Nanobody replacements against a Neisseriales O-methyltransferase

The target is an O-methyltransferase from Neisseriales, possibly a single domain of it: MLTRELLARLQSLWQEGYQLDHATTLRHEKRLNITPDTGQLLYQLVRHQRGGDILEIGTSNGYSTLWMALALRDLPGRIVTLDVSPEKQVLAQQNLQAFAVQDRVQLECRDAEASGWPKPRTTART

The starting nanobody, numbered sequentially like the target, is: QVQLVESGGGLVQPGRSLRLSCAASGYPVSSYAMAWYRQAPGKQRELVASINSLGVTTYADSVKGRFTISRDNGKNTVYLQMNSLKPEDTAVYYCNVLASKYWGQGTQVTVSS

Modelled complex:
Amino acid sequence: MLTRELLARLQSLWQEGYQLDHATTLRHEKRLNITPDTGQLLYQLVRHQRGGDILEIGTSNGYSTLWMALALRDLPGRIVTLDVSPEKQVLAQQNLQAFAVQDRVQLECRDAEASGWPKPRTTART
Amino acid sequence: QVQLVESGGGLVQPGRSLRLSCAASGYPVSSYAMAWYRQAPGKQRELVASINSLGVTTYADSVKGRFTISRDNGKNTVYLQMNSLKPEDTAVYYCNVLASKYWGQGTQVTVSS
Repeated sequence: MLTRELLARLQSLWQEGYQLDHATTLRHEKRLNITPDTGQLLYQLVRHQRGGDILEIGTSNGYSTLWMALALRDLPGRIVTLDVSPEKQVLAQQNLQAFAVQDRVQLECRDAEASGWPKPRTTART
Repeated sequence: QVQLVESGGGLVQPGRSLRLSCAASGYPVSSYAMAWYRQAPGKQRELVASINSLGVTTYADSVKGRFTISRDNGKNTVYLQMNSLKPEDTAVYYCNVLASKYWGQGTQVTVSS
């Protein structure tokens, strides 16, 4: 059962993504999270099917992944989730750890160029 | 709009400690994942430490056990406590909202005899 505390923490992550997405026009800087209503739907679908293995395309900060991983806590199954951004995978890993569901999730980076960190914008030197 | 200002860098001898500060304005540091990166001359910028909005921390292997990232919500500031500094820690250190365009200007840390 999702506690009031867990729901509040999920809402905070959604709000973080919402604020960042409205501060930029560049897609790779966006979280592009699903809505909380869609998250609740995913949770119920995983519960209704009694778990199972899940492939997710697009991890971002881990918001949709969290909804599904929380549904799996007392059910069989795991999630493989894919993203092209190594920085978003660090972010997602930390969020999964905060909800203690990291053991249900395999994060995979599908970008062949993801062996190194993307370069940030040039500092004041430019 | 988020603005980030680093401070606390300097020249120190090996084995000594420094604490870096990142003062944020525009948004609460408690609401975002915050990160410290560093860039040594001729090298790519690398993630050193991060702390997410829920308090979970991550560290580069080269700094685990020596560096600690923390947050003071009352001062809207993120810290990097750097103990047992080594010459290889010499770099410009940058504060960043993780996976975003918001970067500070950086603060130089030099570890040298």

All structures and effects on binding described here are computed predictions, not laboratory measurements.

1. Is the S53D+T58R mutant predicted to bind more strongly or more weakly than the starting design, our first template? More weakly. In the binder's CDR2, S53 grazes target E16, and T58 hydrogen-bonds to and packs against target Q94. The mutant cannot be placed reliably. Aspartate may repel E16, or arginine may crowd Q94, but the effects cannot be separated. The template stays.

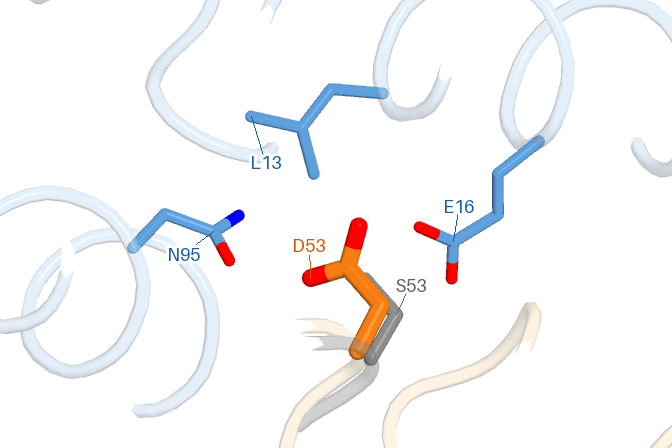
S53D laid onto the earlier design's pose near target L13, E16 and N95, with the old side chain gray, the new one orange and target residues blue. Dashes in these pictures mark polar contacts in a single prediction; the text follows the consensus of the predictions, so the two can differ.

2. Would L98F be expected to bind less well than the template? No, better binding is expected. The binder's CDR3 leucine rests on target V90 and L91 and makes a backbone hydrogen bond to target R31. Phenylalanine keeps all this and also reaches target E87, so its flat ring probably covers this partly hydrophobic helix face more fully. Binder T58 gains contact with V90 as binder L47 loses it. L98F joins the template.

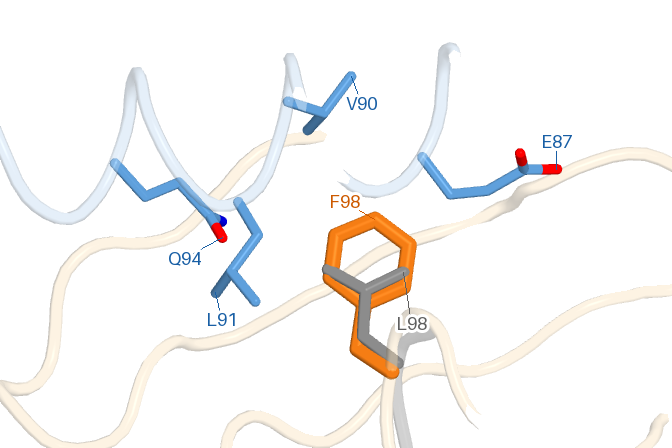
L98F beside target E87, V90, L91 and Q94.

3. Would F98L+Y102I help or hurt the predicted interaction? It would hurt greatly. In CDR3, binder F98 covers target E87, V90 and L91, while binder Y102 lies against target L20 and A23 and hydrogen-bonds to the A23 backbone. No dependable pose remains. Returning to leucine gives up the previous gain, but the starting design docks with that leucine, so the branched isoleucine probably adds harm of its own. Neither replacement is kept.

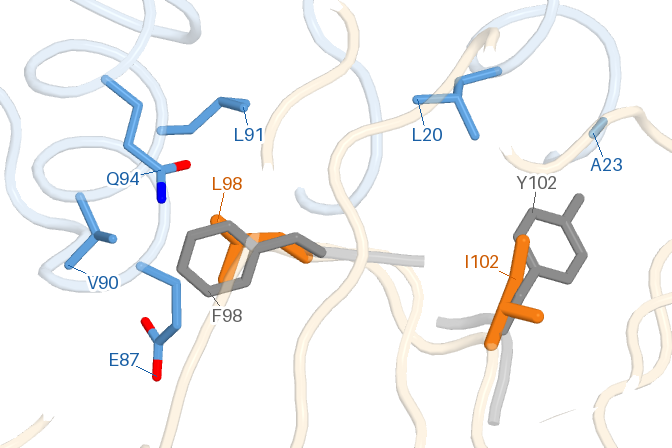
F98L+Y102I with target L20, A23, E87, V90, L91 and Q94.

4. Is Y27H+Y32R modelled as a poorer binder than the template? Yes, a much poorer one. These CDR1 tyrosines both touch the target, Y27 at Q19 and Y32 at E16 and L20. With both replaced, the binder's position becomes uncertain. Arginine's charge may sit badly beside the nonpolar L20, though histidine could equally be responsible. The template is unchanged.

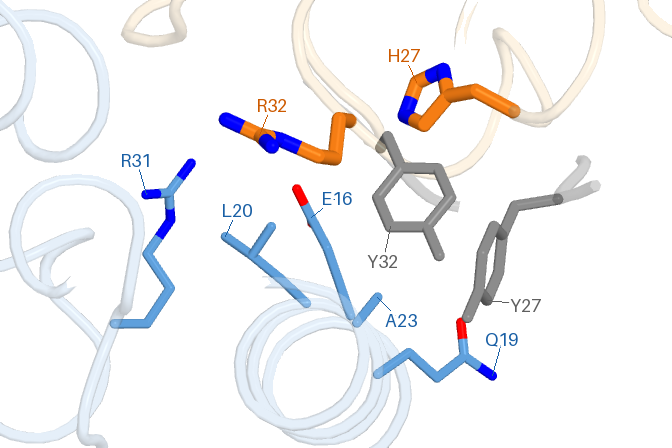
Y27H+Y32R near target E16, Q19, L20, A23 and R31.

5. Is T58A predicted to strengthen or weaken binding? To strengthen it. The CDR2 threonine touches target V90 and hydrogen-bonds to target Q94, whereas alanine simply rests against Q94. Binder framework residues Y37 and L47 now pack on target E87 and V90, respectively, although binder Y102 loses its bond to the target backbone. A smaller side chain may let the framework settle closer, outweighing the lost hydrogen bonds. T58A is carried forward.

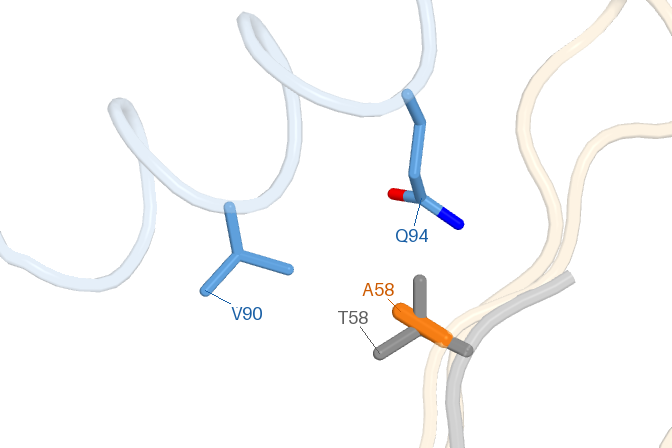
T58A next to target V90 and Q94.

6. Would F98W be predicted to bind less well than the template? Yes, far weaker binding is predicted. The binder's phenylalanine fits against target E87, V90 and L91, but tryptophan yields no trustworthy complex. Since both leucine and phenylalanine can sit here, the double ring is probably too broad for the space. F98 stays.

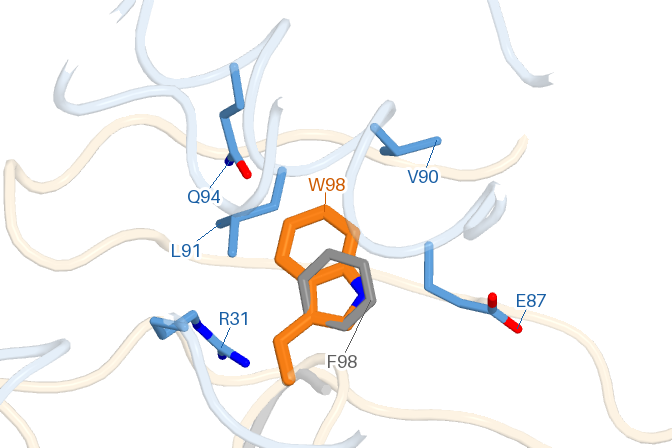
F98W among target R31, E87, V90, L91 and Q94.

7. Would K101G help or hurt in the model? Neither, really. The CDR3 lysine hydrogen-bonds to the backbone of target A23 and leans on target E29, which glycine only brushes. Binder Y102 takes over the bond to A23 and binder A33 meets target L91, while binder Y37 loses a hydrogen bond to target E87. The lysine appears dispensable, but with no gain the template keeps it.

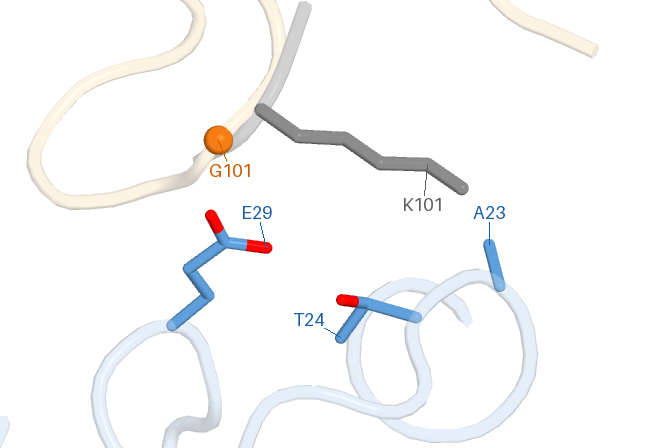
K101G near target A23, T24 and E29.

8. Is L54F computed to be a poorer binder than the template? No, a better one. The CDR2 leucine packs against target A98 and F99. Phenylalanine holds those contacts and extends to target R9 and L13, spanning two helical segments. A larger nonpolar surface plausibly suits this patch, which offers a methyl group, a ring, a leucine and an arginine's hydrocarbon stem. L54F enters the template.

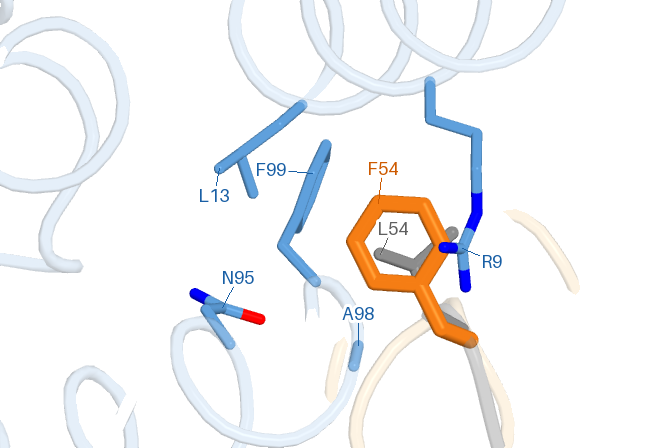
L54F with target R9, L13, N95, A98 and F99.

9. Is S50V+F54H predicted to tighten or loosen binding? To loosen it greatly. In CDR2, binder S50 hydrogen-bonds to target Q94 through both backbone and side chain, and binder F54 occupies the patch just described. The mutant finds no convincing pose. Valine cannot make the side-chain bond, and histidine is a polar ring for a largely nonpolar site, so either could be the cause. Both are dropped.

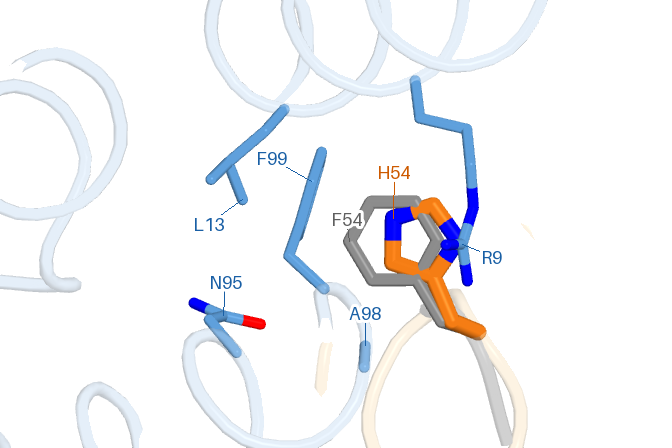
F54H laid onto the earlier design's pose, with target R9, L13, N95, A98 and F99.

10. Would Y32P+Y102G be expected to bind less well than the template? No, comparable binding is expected. Binder Y32 packs on target E16, Q19 and L20, while proline just skims E16. Binder Y102 touches target A23, whereas glycine makes a backbone-to-backbone hydrogen bond with target R27. The pose shifts: binder V2 and Y27 reach target L26 and binder P28 meets Q19, but binder A99 and K101 lose their bonds to target R31 and A23. The new contacts may offset those lost, so neither tyrosine seems indispensable. The template stands.

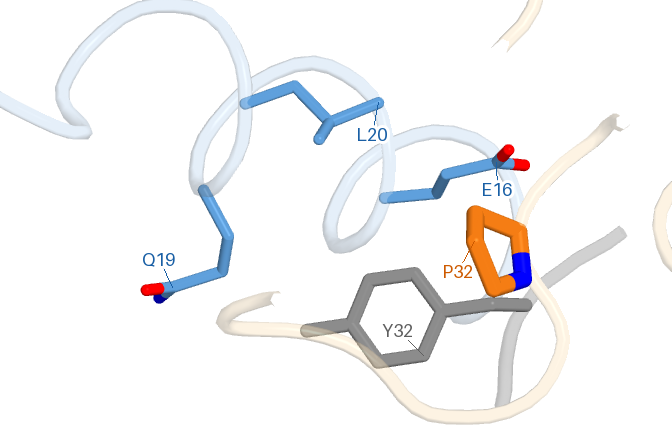
Y32P beside target E16, Q19 and L20.

11. Would F98Y help or hurt predicted binding? It makes little difference. Tyrosine keeps the binder phenylalanine's contacts with target R31, E87, V90 and L91 and adds a hydrogen bond to the E87 backbone, while binder L47 slips off V90. The hydroxyl's new bond may only repay the cost of taking it out of water. F98 is retained.

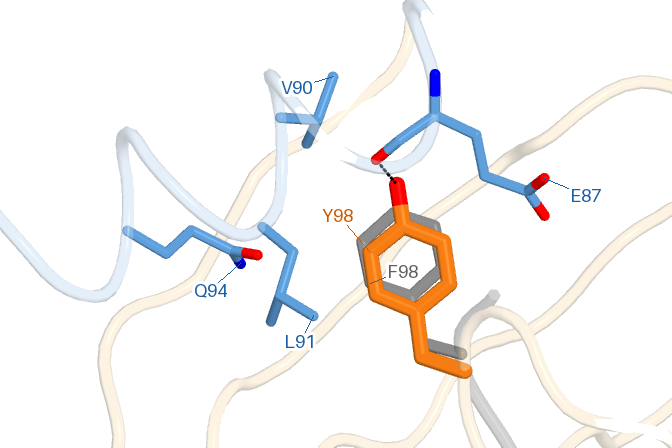
F98Y against target E87, V90, L91 and Q94.

12. Is S53R+A99L modelled as a poorer binder than the template? No, as a better one. In CDR2, binder S53 hydrogen-bonds to target E16; arginine forms a salt bridge there, hydrogen-bonds to target S12 and lies along S12, L13 and E16. In CDR3, binder A99 packs on target K88; leucine adds target E87 and L91 and preserves the backbone bond to target R31. Binder A33 also meets L91. Charge pairing and fuller packing are both plausible contributors, and neither is tested alone. Both replacements join the template.

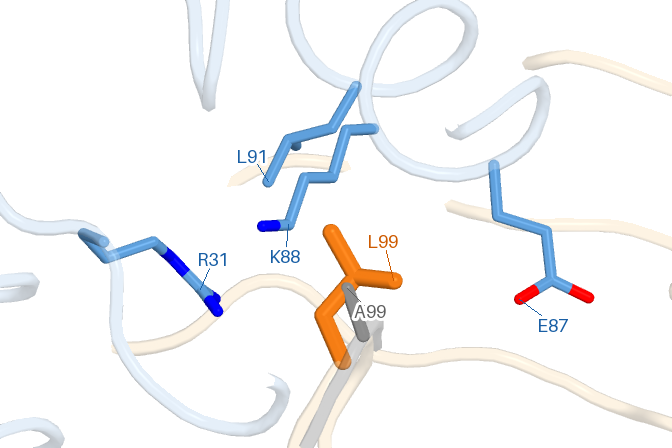
A99L with target R31, E87, K88 and L91.

13. On this template, is K101G predicted to strengthen or weaken binding? Neither; predicted binding stays about the same. The binder's lysine packs on target A23 and hydrogen-bonds to its backbone, while glycine instead bonds to target E29 through its own backbone. One modest contact seems to stand in for another, and K101 remains.

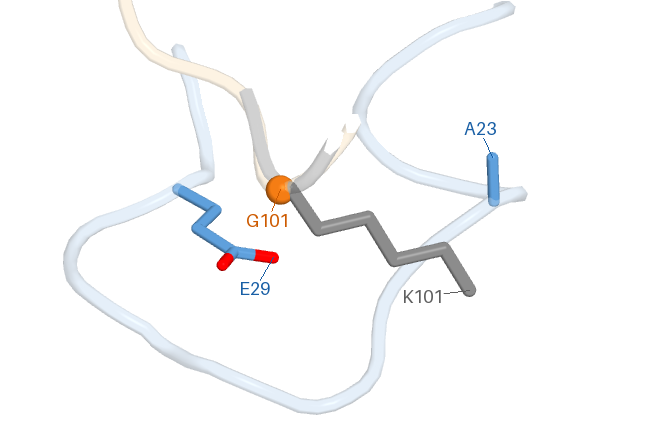
K101G beside target A23 and E29.

14. Would K101R be expected to bind less well than the template? No, similar binding is predicted. Arginine keeps the binder lysine's hydrogen bond to the backbone of target A23 but not its packing there. With lysine, glycine and arginine faring alike, this side chain probably contributes little. The template is unchanged.

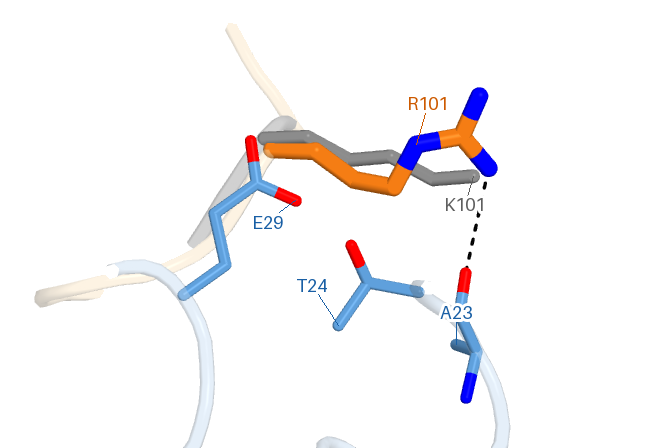
K101R near target A23, T24 and E29.

15. Would S50N help or hurt the computed interaction? Neither, to any real extent. Like the binder's serine, asparagine hydrogen-bonds to target Q94 through backbone and side chain. Binder L47 and F98 lose touch with target V90, and binder A33 with target L91, at no evident cost. Preserving a polar partner for Q94 may be what matters. S50 stays.

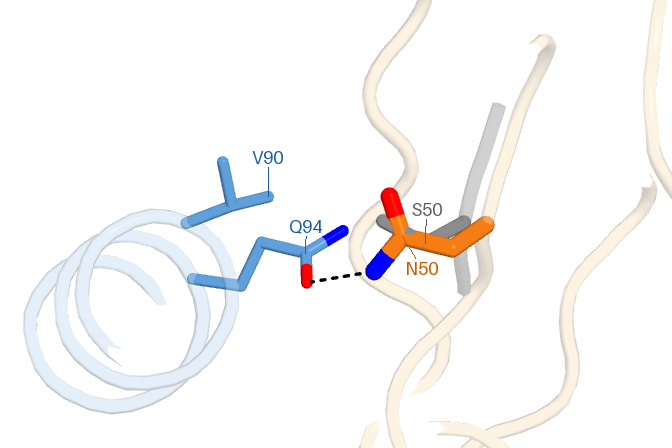
S50N next to target V90 and Q94.

16. Is A33E predicted to be a poorer binder than the template? Yes, a poorer one. The CDR1 alanine makes a backbone hydrogen bond to target E16 and packs on target L91. Glutamate keeps both and adds a hydrogen bond to target Q94, while binder Y37 stops packing on target E87. The contacts alone do not explain the decline; burying a negative charge beside L91, near the acidic E16, may cost more than the new bond returns. A33 is retained.

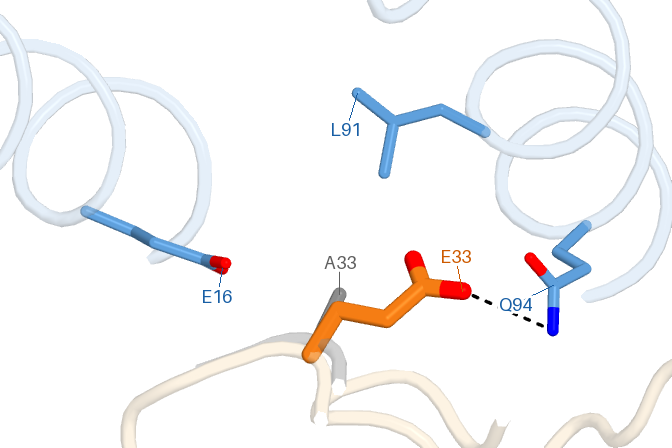
A33E with target E16, L91 and Q94.

17. Is F98Y predicted to strengthen or weaken binding on the current template? Neither; it comes out about level. The binder's tyrosine again hydrogen-bonds to the backbone of target E87 and keeps phenylalanine's contacts with target R31, E87 and L91. It loses target V90, however, and binder A33 loses L91. A polar gain seems to balance a packing loss, so F98 stays.

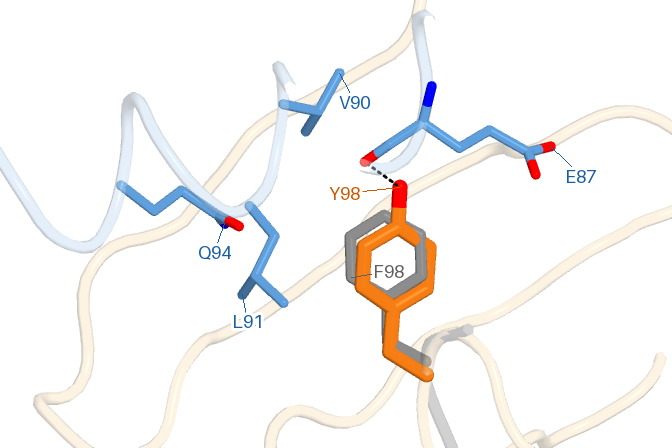
F98Y beside target E87, V90, L91 and Q94.

The best design carries S53R+L54F+T58A+L98F+A99L, has a confidently modelled interface and is predicted to bind far better than the starting nanobody: QVQLVESGGGLVQPGRSLRLSCAASGYPVSSYAMAWYRQAPGKQRELVASINRFGVTAYADSVKGRFTISRDNGKNTVYLQMNSLKPEDTAVYYCNVFLSKYWGQGTQVTVSS

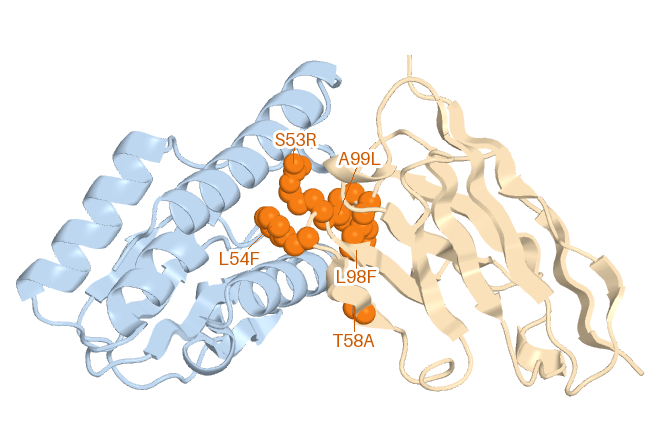
The whole final complex, with the target pale blue, the binder pale orange and the side chains that differ from the start as orange spheres.

The predictions favor a binder that covers this target's helices with CDR2 and CDR3. Binder position 54 does well with phenylalanine against target R9, L13, A98 and F99. Binder position 98 suits a single aromatic ring, phenylalanine or tyrosine, against target E87 and L91. Arginine at binder 53, paired with target E16, and leucine at binder 99, beside target K88 and L91, are favored as a pair.

Around target Q94, the models favor a small hydrogen-bonding residue at binder 50, serine or asparagine, and alanine at binder 58. The best design also keeps binder N52 bonded to target Q94 and N95, along with backbone bonds from binder 98 and 99 to the target's loop residue R31. Binder 101 is tolerant, and the tyrosines at binder 32 and 102 can give way together to proline and glycine, with a shift in pose.

The predictions argue against tryptophan at binder 98 and glutamate at binder 33. They also disfavor S53D+T58R, F98L+Y102I, Y27H+Y32R and S50V+F54H, each judged as a pair. Overall, well-fitted packing is favored, while an extra hydrogen bond alone does not assure stronger predicted binding.